The target is a bacterial DUF5655 domain-containing protein.

Target sequence: MKRDRLPPLWSCPKCGAKFVSANMWHSCGRYRLEDLFATSEPHVFKMFQKFKRMVESCGPVTMIPQKTRVVFMVRMRFAGATVRKTNLRVGLILERKLPDDPRIEKIDTFSPHSHGHYFRIDRANQLDKTMLGWIREAHDSGTQKHFERRGNAVRREKPGIRR

Starting minibinder: MEEFTEEEEEEREEILAEIAELMLQLLYVEYQYAQLLFFQREELPKKVYKKMKKELKKQMKKLRKKIKKAKKKL

Predicted starting complex, target first:
């Protein structure tokens, strides 16, 4: 195996969003960010801006507006925020279940190593250092860095040229 | 010296590498499954969502069977 890293992402020519394979189904610019907040209270947008800054502090990401929420991805979708009238519902995919926290509304387990967490955010100060740490965990999972490390490690042992 | 002992160790290393590769493939598919269910339901037409969900579950099932079979070779 000669590859030391994952293949480059495909960029949609219409909206610029990046995906692991060409012609991936996505919203493709169908929904505008500003429309999501049209009926919400002003503080909801301010909380979203804080959340977005926290997500972006992890590195470059693609932002995908959807019908009721905004989703963030690197190689995979890892974080999002559903816009409600008075609050945000933040979502993170993590490789572990978090311990109890009053912000957690629900945890969905999709596989032994993938758990979707829903957080209710009513105030900006709930987006704190602890939440940033969880966002960074989700971002790391979304980068698929373990594929790069495992591929590199497996390939360090050269095929033997015996004779 | 016993040559089959070295050969057995090389075969064991190949099996372990196969298992590691299959586990990476499984983890990759598990991530795709999670993002589909958690983040893509409203992004996709219902028929596309159901088809993708069914296919990813099938891929995970096949990979789990392959890993189990490979572990029996150890």
């Amino acid at each position: 195996m000669k590859r030391d890293r994952l293949p480059p992402l495909w960029s949609c020519p219409k909206c610029g969003a990046k995906f692991v394979s060409a012609n991936m189904w996505h919203s493709c610019g169908r929904y505008r960010l500003e429309d999501l907040f049209a009926t919400s209270e002003p503080h909801v947008f301010k909380m979203f801006q804080k959340f977005k800054r926290m997500v972006e502090s992890c590195g470059p990401v693609t932002m995908i507006p959807q019908k009721t929420r905004v989703v963030f991805m690197v190689r995979m979708r890892f974080a999002g925020a559903t816009v409600r009238k008075t609050n945000l519902r933040v979502g993170l995919i993590l490789e572990r279940k978090l311990p109890d926290d009053p912000r957690i509304e629900k945890i969905d387990t999709f596989s032994p190593h993938s758990h979707g967490h829903y957080f209710r955010i009513d105030r900006a100060n709930q987006l704190d250092k602890t939440m940033l740490g969880w966002i960074r965990e989700a971002h790391d999972s979304g980068t698929q860095k373990h594929f790069e490390r495992r591929g590199n490690a497996v390939r360090r042992e050269k095929p033997g040229i015996r004779r | 010296m016993e040559e089959f002992t070295e050969e057995e160790e090389e075969e064991r290393e190949e099996i372990l590498a196969e298992i590691a590769e299959l586990m990476l493939q499984l983890l990759y598919v598990e991530y795709q499954y999670a993002q589909l269910l958690f983040f893509q339901r409203e992004e996709l037409p219902k028929k596309v969502y159901k088809k993708m969900k069914k296919e990813l579950k099938k891929q995970m099932k096949k990979l789990r069977k392959k890993i189990k079979k490979a572990k029996k070779k150890l």

All structures here are modeled, so every effect on binding is a prediction rather than a measurement.

In the event of p.Leu27Gln + p.Glu30Val + p.Glu43Ile, affinity for the target will probably fall sharply. On the binder's first helix, position 27 trades target His113 for Phe147, and position 30 loses its hydrogen bond to target Ser111. In the binder's loop, Ile43 cannot keep glutamate's salt bridge to target Arg77. That lost charge pair may contribute, but the substitutions cannot be judged separately. The starting design remains the parent.

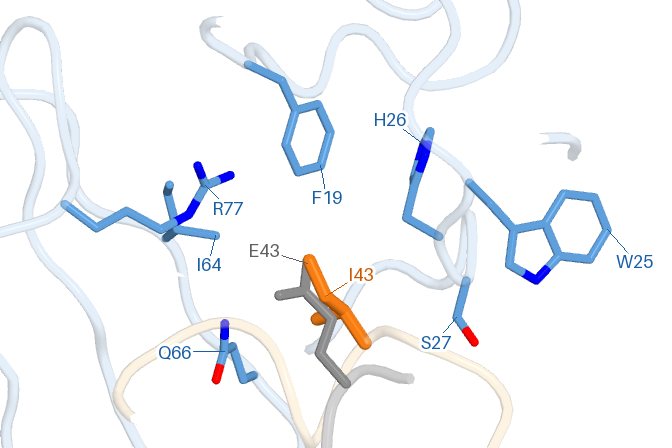
Binder p.Glu43Ile, old side chain gray and new orange, with target Phe19, Gln66 and Arg77 in blue. Each close-up shows one of several predicted models, with close polar atoms joined by dashes; only those that persist from model to model count as bonds in the text.

Following p.Phe38His, the target should be bound about as well as by the parent. Near the end of the first helix, histidine keeps phenylalanine's contacts with target Ile93, Phe110 and Tyr118. It loses Gly91 and Leu92 but hydrogen-bonds to Tyr118 and the His117 backbone, perhaps in compensation. The substitution is not kept.

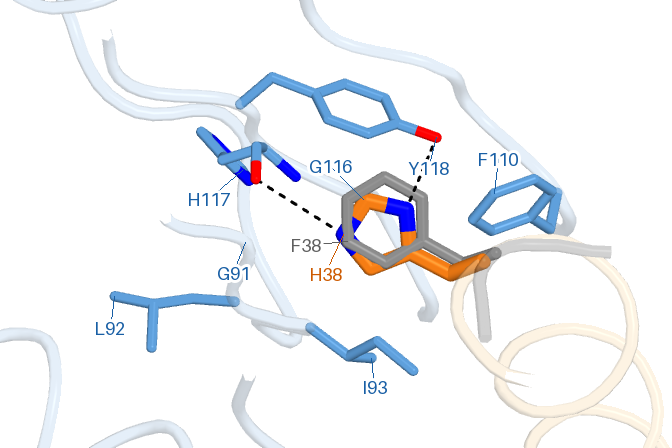
Binder p.Phe38His with target Ile93, Phe110, His117 and Tyr118.

Against the target, the p.Ala17Tyr mutant is predicted to perform better than the parent. Alanine makes no steady contact from this first-helix position, whereas tyrosine reaches target Val154, Arg155 and Lys158. Its broad ring likely extends the interface by covering valine and the hydrocarbon stems of the basic residues. This mutant becomes the parent.

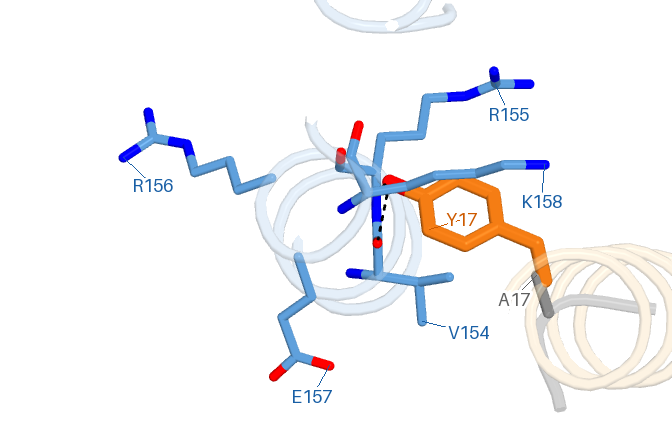
Binder p.Ala17Tyr with target Val154, Arg155 and Lys158.

With p.Tyr28Ile, affinity will probably stay put. Midway along the first helix, tyrosine touches target Leu6, Met76 and Gln144 and hydrogen-bonds to Arg75. Isoleucine retains only Leu6, which suggests that the other contacts add little. The parent is unchanged.

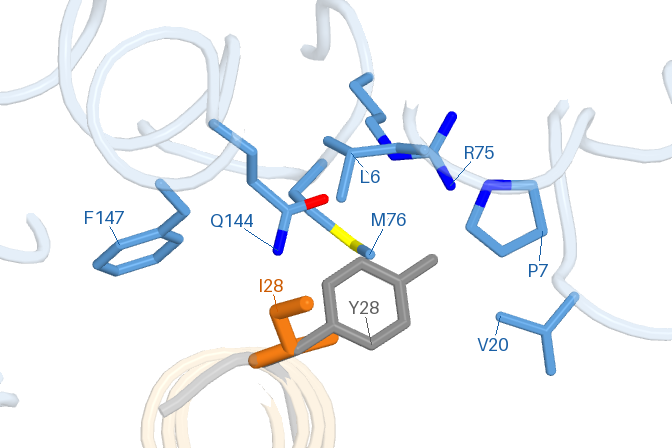
Binder p.Tyr28Ile with target Leu6, Arg75, Met76 and Gln144.

Following p.Glu43Asn + p.Val48Ala + p.Arg64Met, the target is expected to be bound far less well than by the parent. Asn43 hydrogen-bonds to target Gln66 but gives up the Arg77 salt bridge. On the binder's second helix, Ala48 rests against target Trp25, and Met64 loses a marginal contact. The missing salt bridge is again a suspect, though not isolated, and the mutant is dropped.

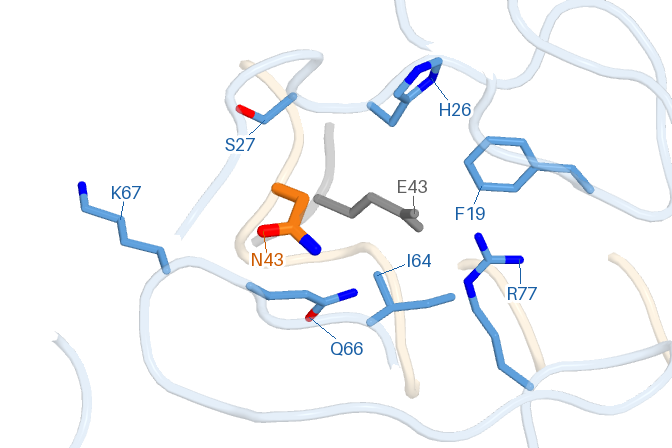
Binder p.Glu43Asn with target Phe19, Ser27, Gln66 and Arg77.

Against the target, p.Leu27Gln + p.Glu30Val + p.Glu42Asp is predicted to perform much worse than the parent. In the binder's loop, Glu42 hydrogen-bonds to target Thr68 and the Lys67 backbone; aspartate, one carbon shorter, loses steady contact. Gln27 and Val30 also appear in the first mutant and again forfeit target His113 and the Ser111 hydrogen bond, so they could explain both declines. The parent stays.

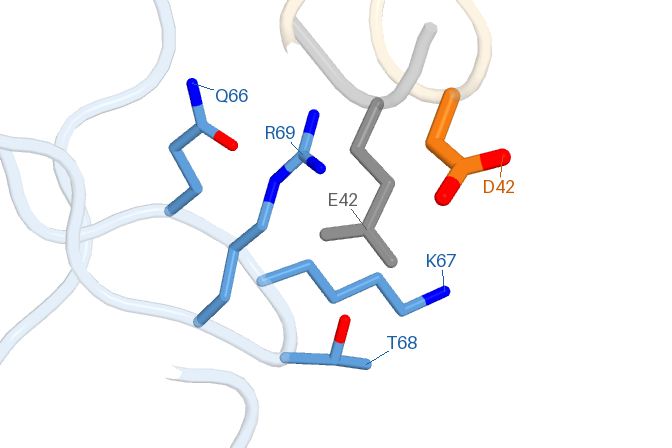
Binder p.Glu42Asp with target Gln66, Lys67 and Thr68.

In the event of p.Tyr31Asn + p.Ala34Trp + p.Leu44Thr, affinity will probably drop steeply. On the first helix, Asn31 abandons target Met76, Ile93, Ser141 and Arg77 for Phe147. Trp34 adds Met76, Ile93 and Ser114 to alanine's contact with Phe110, while the binder's Thr44 moves from target His26 to Trp25. Asparagine may be too short, or tryptophan too bulky. None is carried forward.

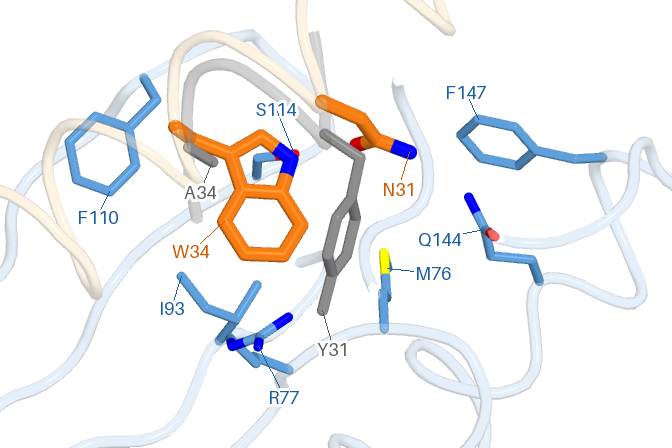
Binder p.Tyr31Asn + p.Ala34Trp with target Met76, Ile93, Phe110 and Phe147.

Following p.Tyr17Glu + p.Phe39Glu + p.Val48Leu, the target should be bound far more weakly than by the parent. Glu17 only grazes target Arg155, Leu48 meets Trp25, and the binder shifts position. Phe39, which ends the first helix, lies among target Val71, Phe78, Ala79 and Ile93; glutamate loses most of this largely nonpolar pocket while pairing with Arg77. That salt bridge seems poor compensation for the two lost rings, and the mutant is discarded.

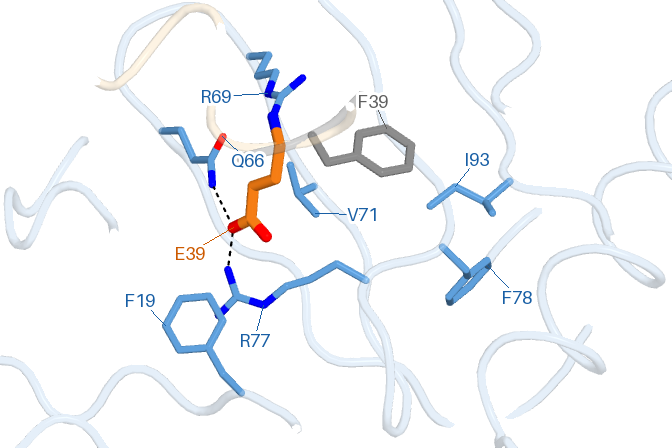
Binder p.Phe39Glu with target Val71, Arg77, Phe78 and Ile93.

Against the target, p.Glu21Asn + p.Leu27Asn + p.Phe38Asn is expected to fare far worse than the parent. On the first helix, Asn21 loses a salt bridge to target Arg155, and Asn27 leaves His113. Asn38 hydrogen-bonds to target Tyr118, as histidine does, but fills less of the pocket. A ring may matter there, although the other substitutions cloud the comparison. The parent stands.

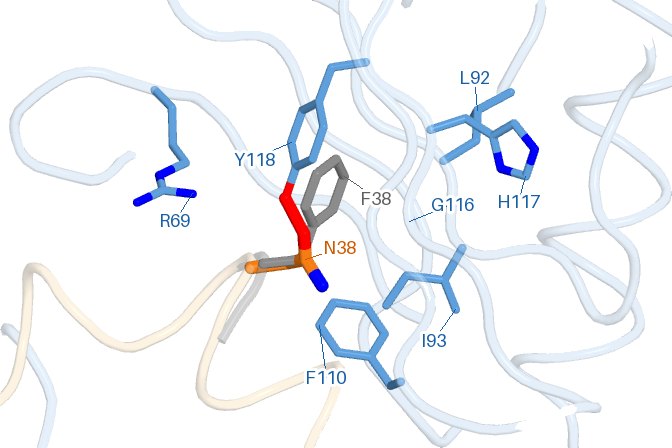
Binder p.Phe38Asn with target Ile93, Phe110 and Tyr118.

With p.Glu30Ile + p.Ala34His + p.Arg41Lys, affinity will probably decrease greatly. Ile30 loses target Ser111 altogether, His34 adds a hydrogen bond to Ser114, and Lys41 in the binder's loop gives up a faint contact with target Arg69. A branched hydrophobe at 30 and a larger residue at 34 are both recurring suspects, and the mutant is set aside.

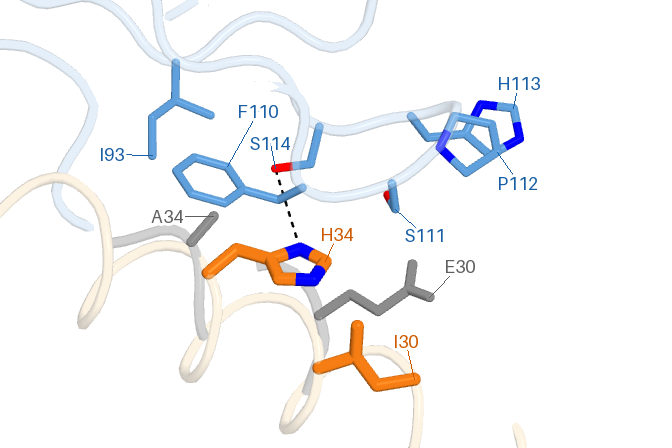
Binder p.Ala34His + p.Glu30Ile with target Phe110, Ser111 and Ser114.

Following p.Gln40Tyr, the target is predicted to be bound less well than by the parent. Glutamine in this binder loop leans on target Arg77; tyrosine does too, adding a hydrogen bond to it and a contact with Met24. These gains do not explain the decline, so Gln40 stays despite making fewer contacts.

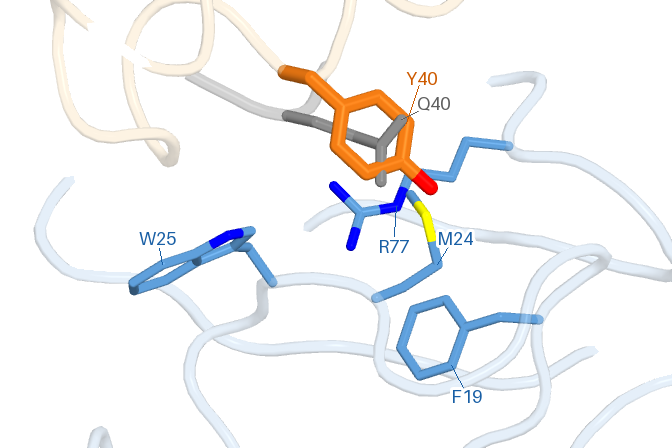
Binder p.Gln40Tyr with target Met24 and Arg77.

Against the target, p.Glu14Asp should perform on par with the parent. Glu14, early in the first helix, has no steady partner, while aspartate forms a salt bridge with target Lys158. At the edge of the interface, water probably competes with such a pair. The substitution is not adopted.

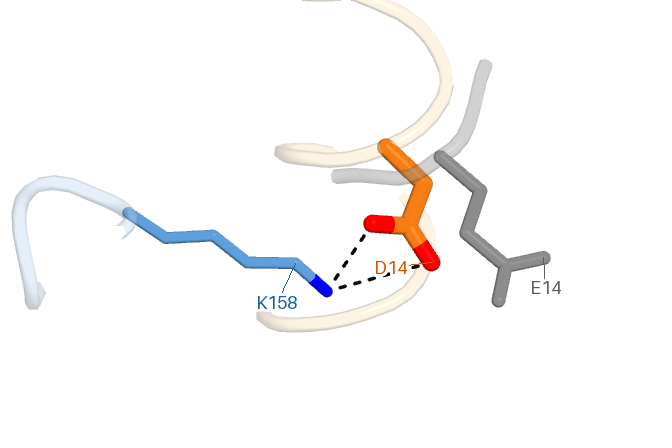
Binder p.Glu14Asp with target Lys158.

In the event of p.Tyr17Asp, affinity will probably decrease. Aspartate pairs with target Lys158 but surrenders the ring's contacts with Val154 and Arg155. Although basic, this patch apparently rewards surface coverage more than opposite charge. Tyr17 is retained.

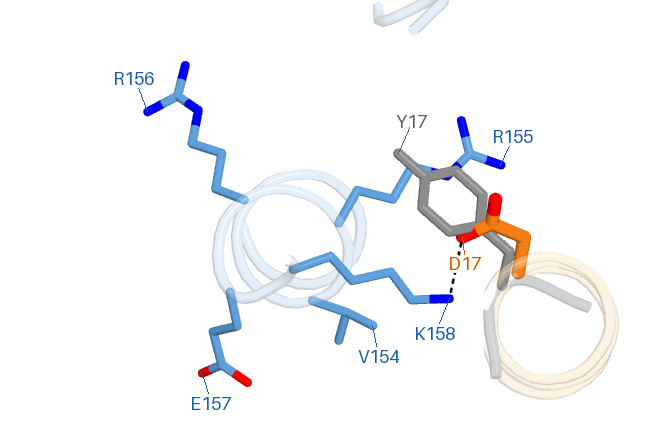
Binder p.Tyr17Asp with target Val154, Arg155 and Lys158.

Following p.Glu14Trp + p.Tyr28Ile + p.Tyr31Gln, the target is expected to be bound better than by the parent. Trp14 lies against target Lys158 and Pro159, where glutamate has no steady contact. Ile28 touches target Leu6 and Phe147. Gln31 keeps target Met76, leaves Ile93 and Arg77, meets Phe147 and hydrogen-bonds to Ser141 and Gln144. Since Ile28 alone is neutral, the gain plausibly involves Trp14, Gln31 or the combination. This mutant becomes the parent.

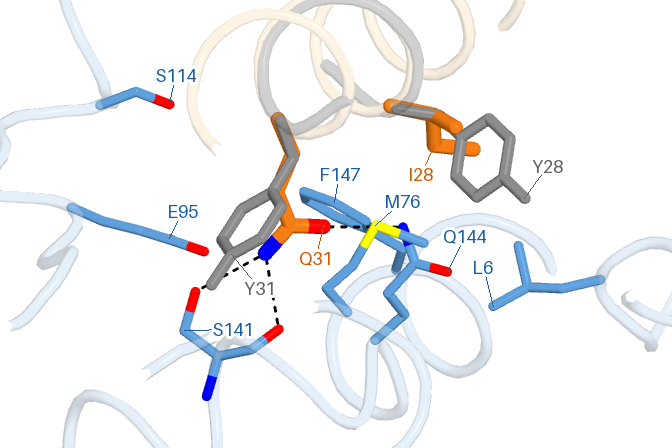
Binder p.Tyr31Gln + p.Tyr28Ile with target Leu6, Met76, Ser141, Gln144 and Phe147.

Against the target, p.Glu13Lys + p.Glu30Gln + p.Met52Arg is predicted to match the parent. Lys13 preserves the first helix's contact with target Pro159, while Arg52 on the second helix leaves target Met24 and just brushes Val20. Gln30 still touches target Ser111 without hydrogen-bonding to it, suggesting that this bond and the negative charge are dispensable. The parent is retained.

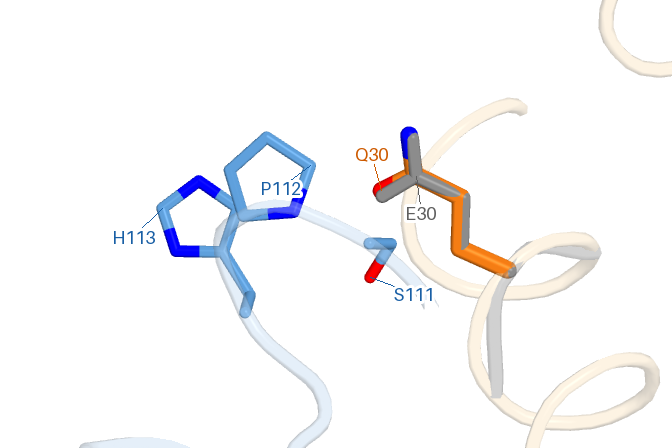
Binder p.Glu30Gln with target Ser111, Pro112 and His113.

With p.Glu13Lys + p.Glu30Gln + p.Gln35Asn, affinity will probably change little. Lys13 and Gln30 behave as before. On the first helix, the shorter Asn35 loses the hydrogen bond to target Arg77's side chain but keeps the one to its backbone and still touches Met76, which appears sufficient. Nothing is carried forward.

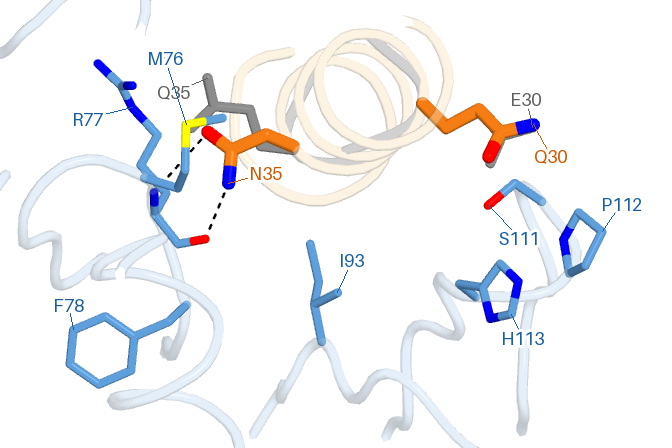
Binder p.Gln35Asn + p.Glu30Gln with target Met76, Arg77 and Ser111.

Following p.Ile28Thr + p.Gln31Thr + p.Pro45Lys, the target should be bound less well than by the parent. Thr28 loses target Leu6, Thr31 lacks glutamine's hydrogen bonds to Ser141 and Gln144, and Lys45 in the binder's loop only skims target Trp25, which proline rests against. Each loosens a contact and may share in the decline. The mutant is not kept.

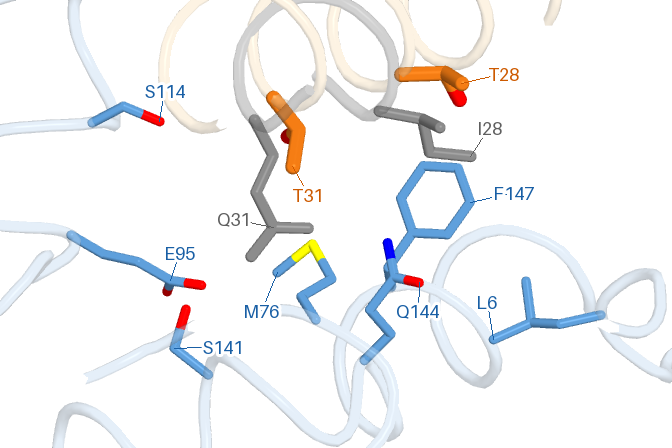
Binder p.Gln31Thr + p.Ile28Thr with target Leu6, Met76, Ser141 and Gln144.

The best design overall carries p.Glu14Trp + p.Ala17Tyr + p.Tyr28Ile + p.Tyr31Gln. Its interface is modeled with confidence, and it is predicted to bind far better than the starting design.

Final sequence: MEEFTEEEEEEREWILYEIAELMLQLLIVEQQYAQLLFFQREELPKKVYKKMKKELKKQMKKLRKKIKKAKKKL

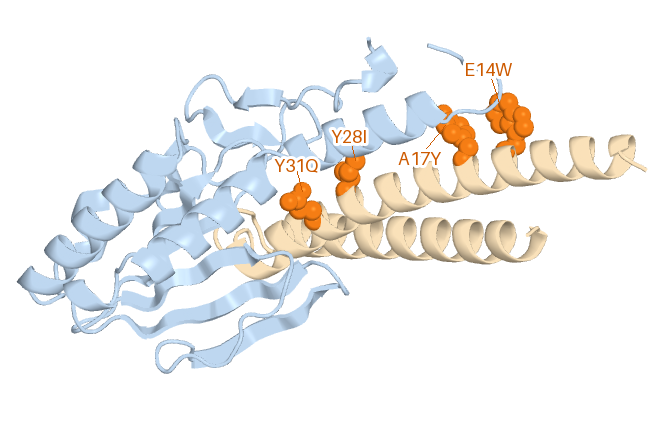
The final complex, target pale blue and binder pale orange, with side chains that differ from the start as orange spheres.

The predictions favor a binder whose first helix and following loop carry the interface. They favor tyrosine at binder position 17 and, less certainly, tryptophan at 14, covering target Val154, Lys158 and Pro159. Position 28 accepts isoleucine or tyrosine, and glutamine at 31 reaches target Ser141 and Gln144. Rings suit 38 and 39, around target Ile93, with histidine tolerated at 38.

On the evidence of combined substitutions, the predictions also favor keeping Leu27, glutamate or glutamine at 30, a small residue at 34, and Glu42 and Glu43 facing target Thr68 and Arg77. They argue against an acid at 17 and tyrosine at 40 and, more tentatively, against valine or isoleucine at 30, short polar residues at 31 and 38, and a charge at 39.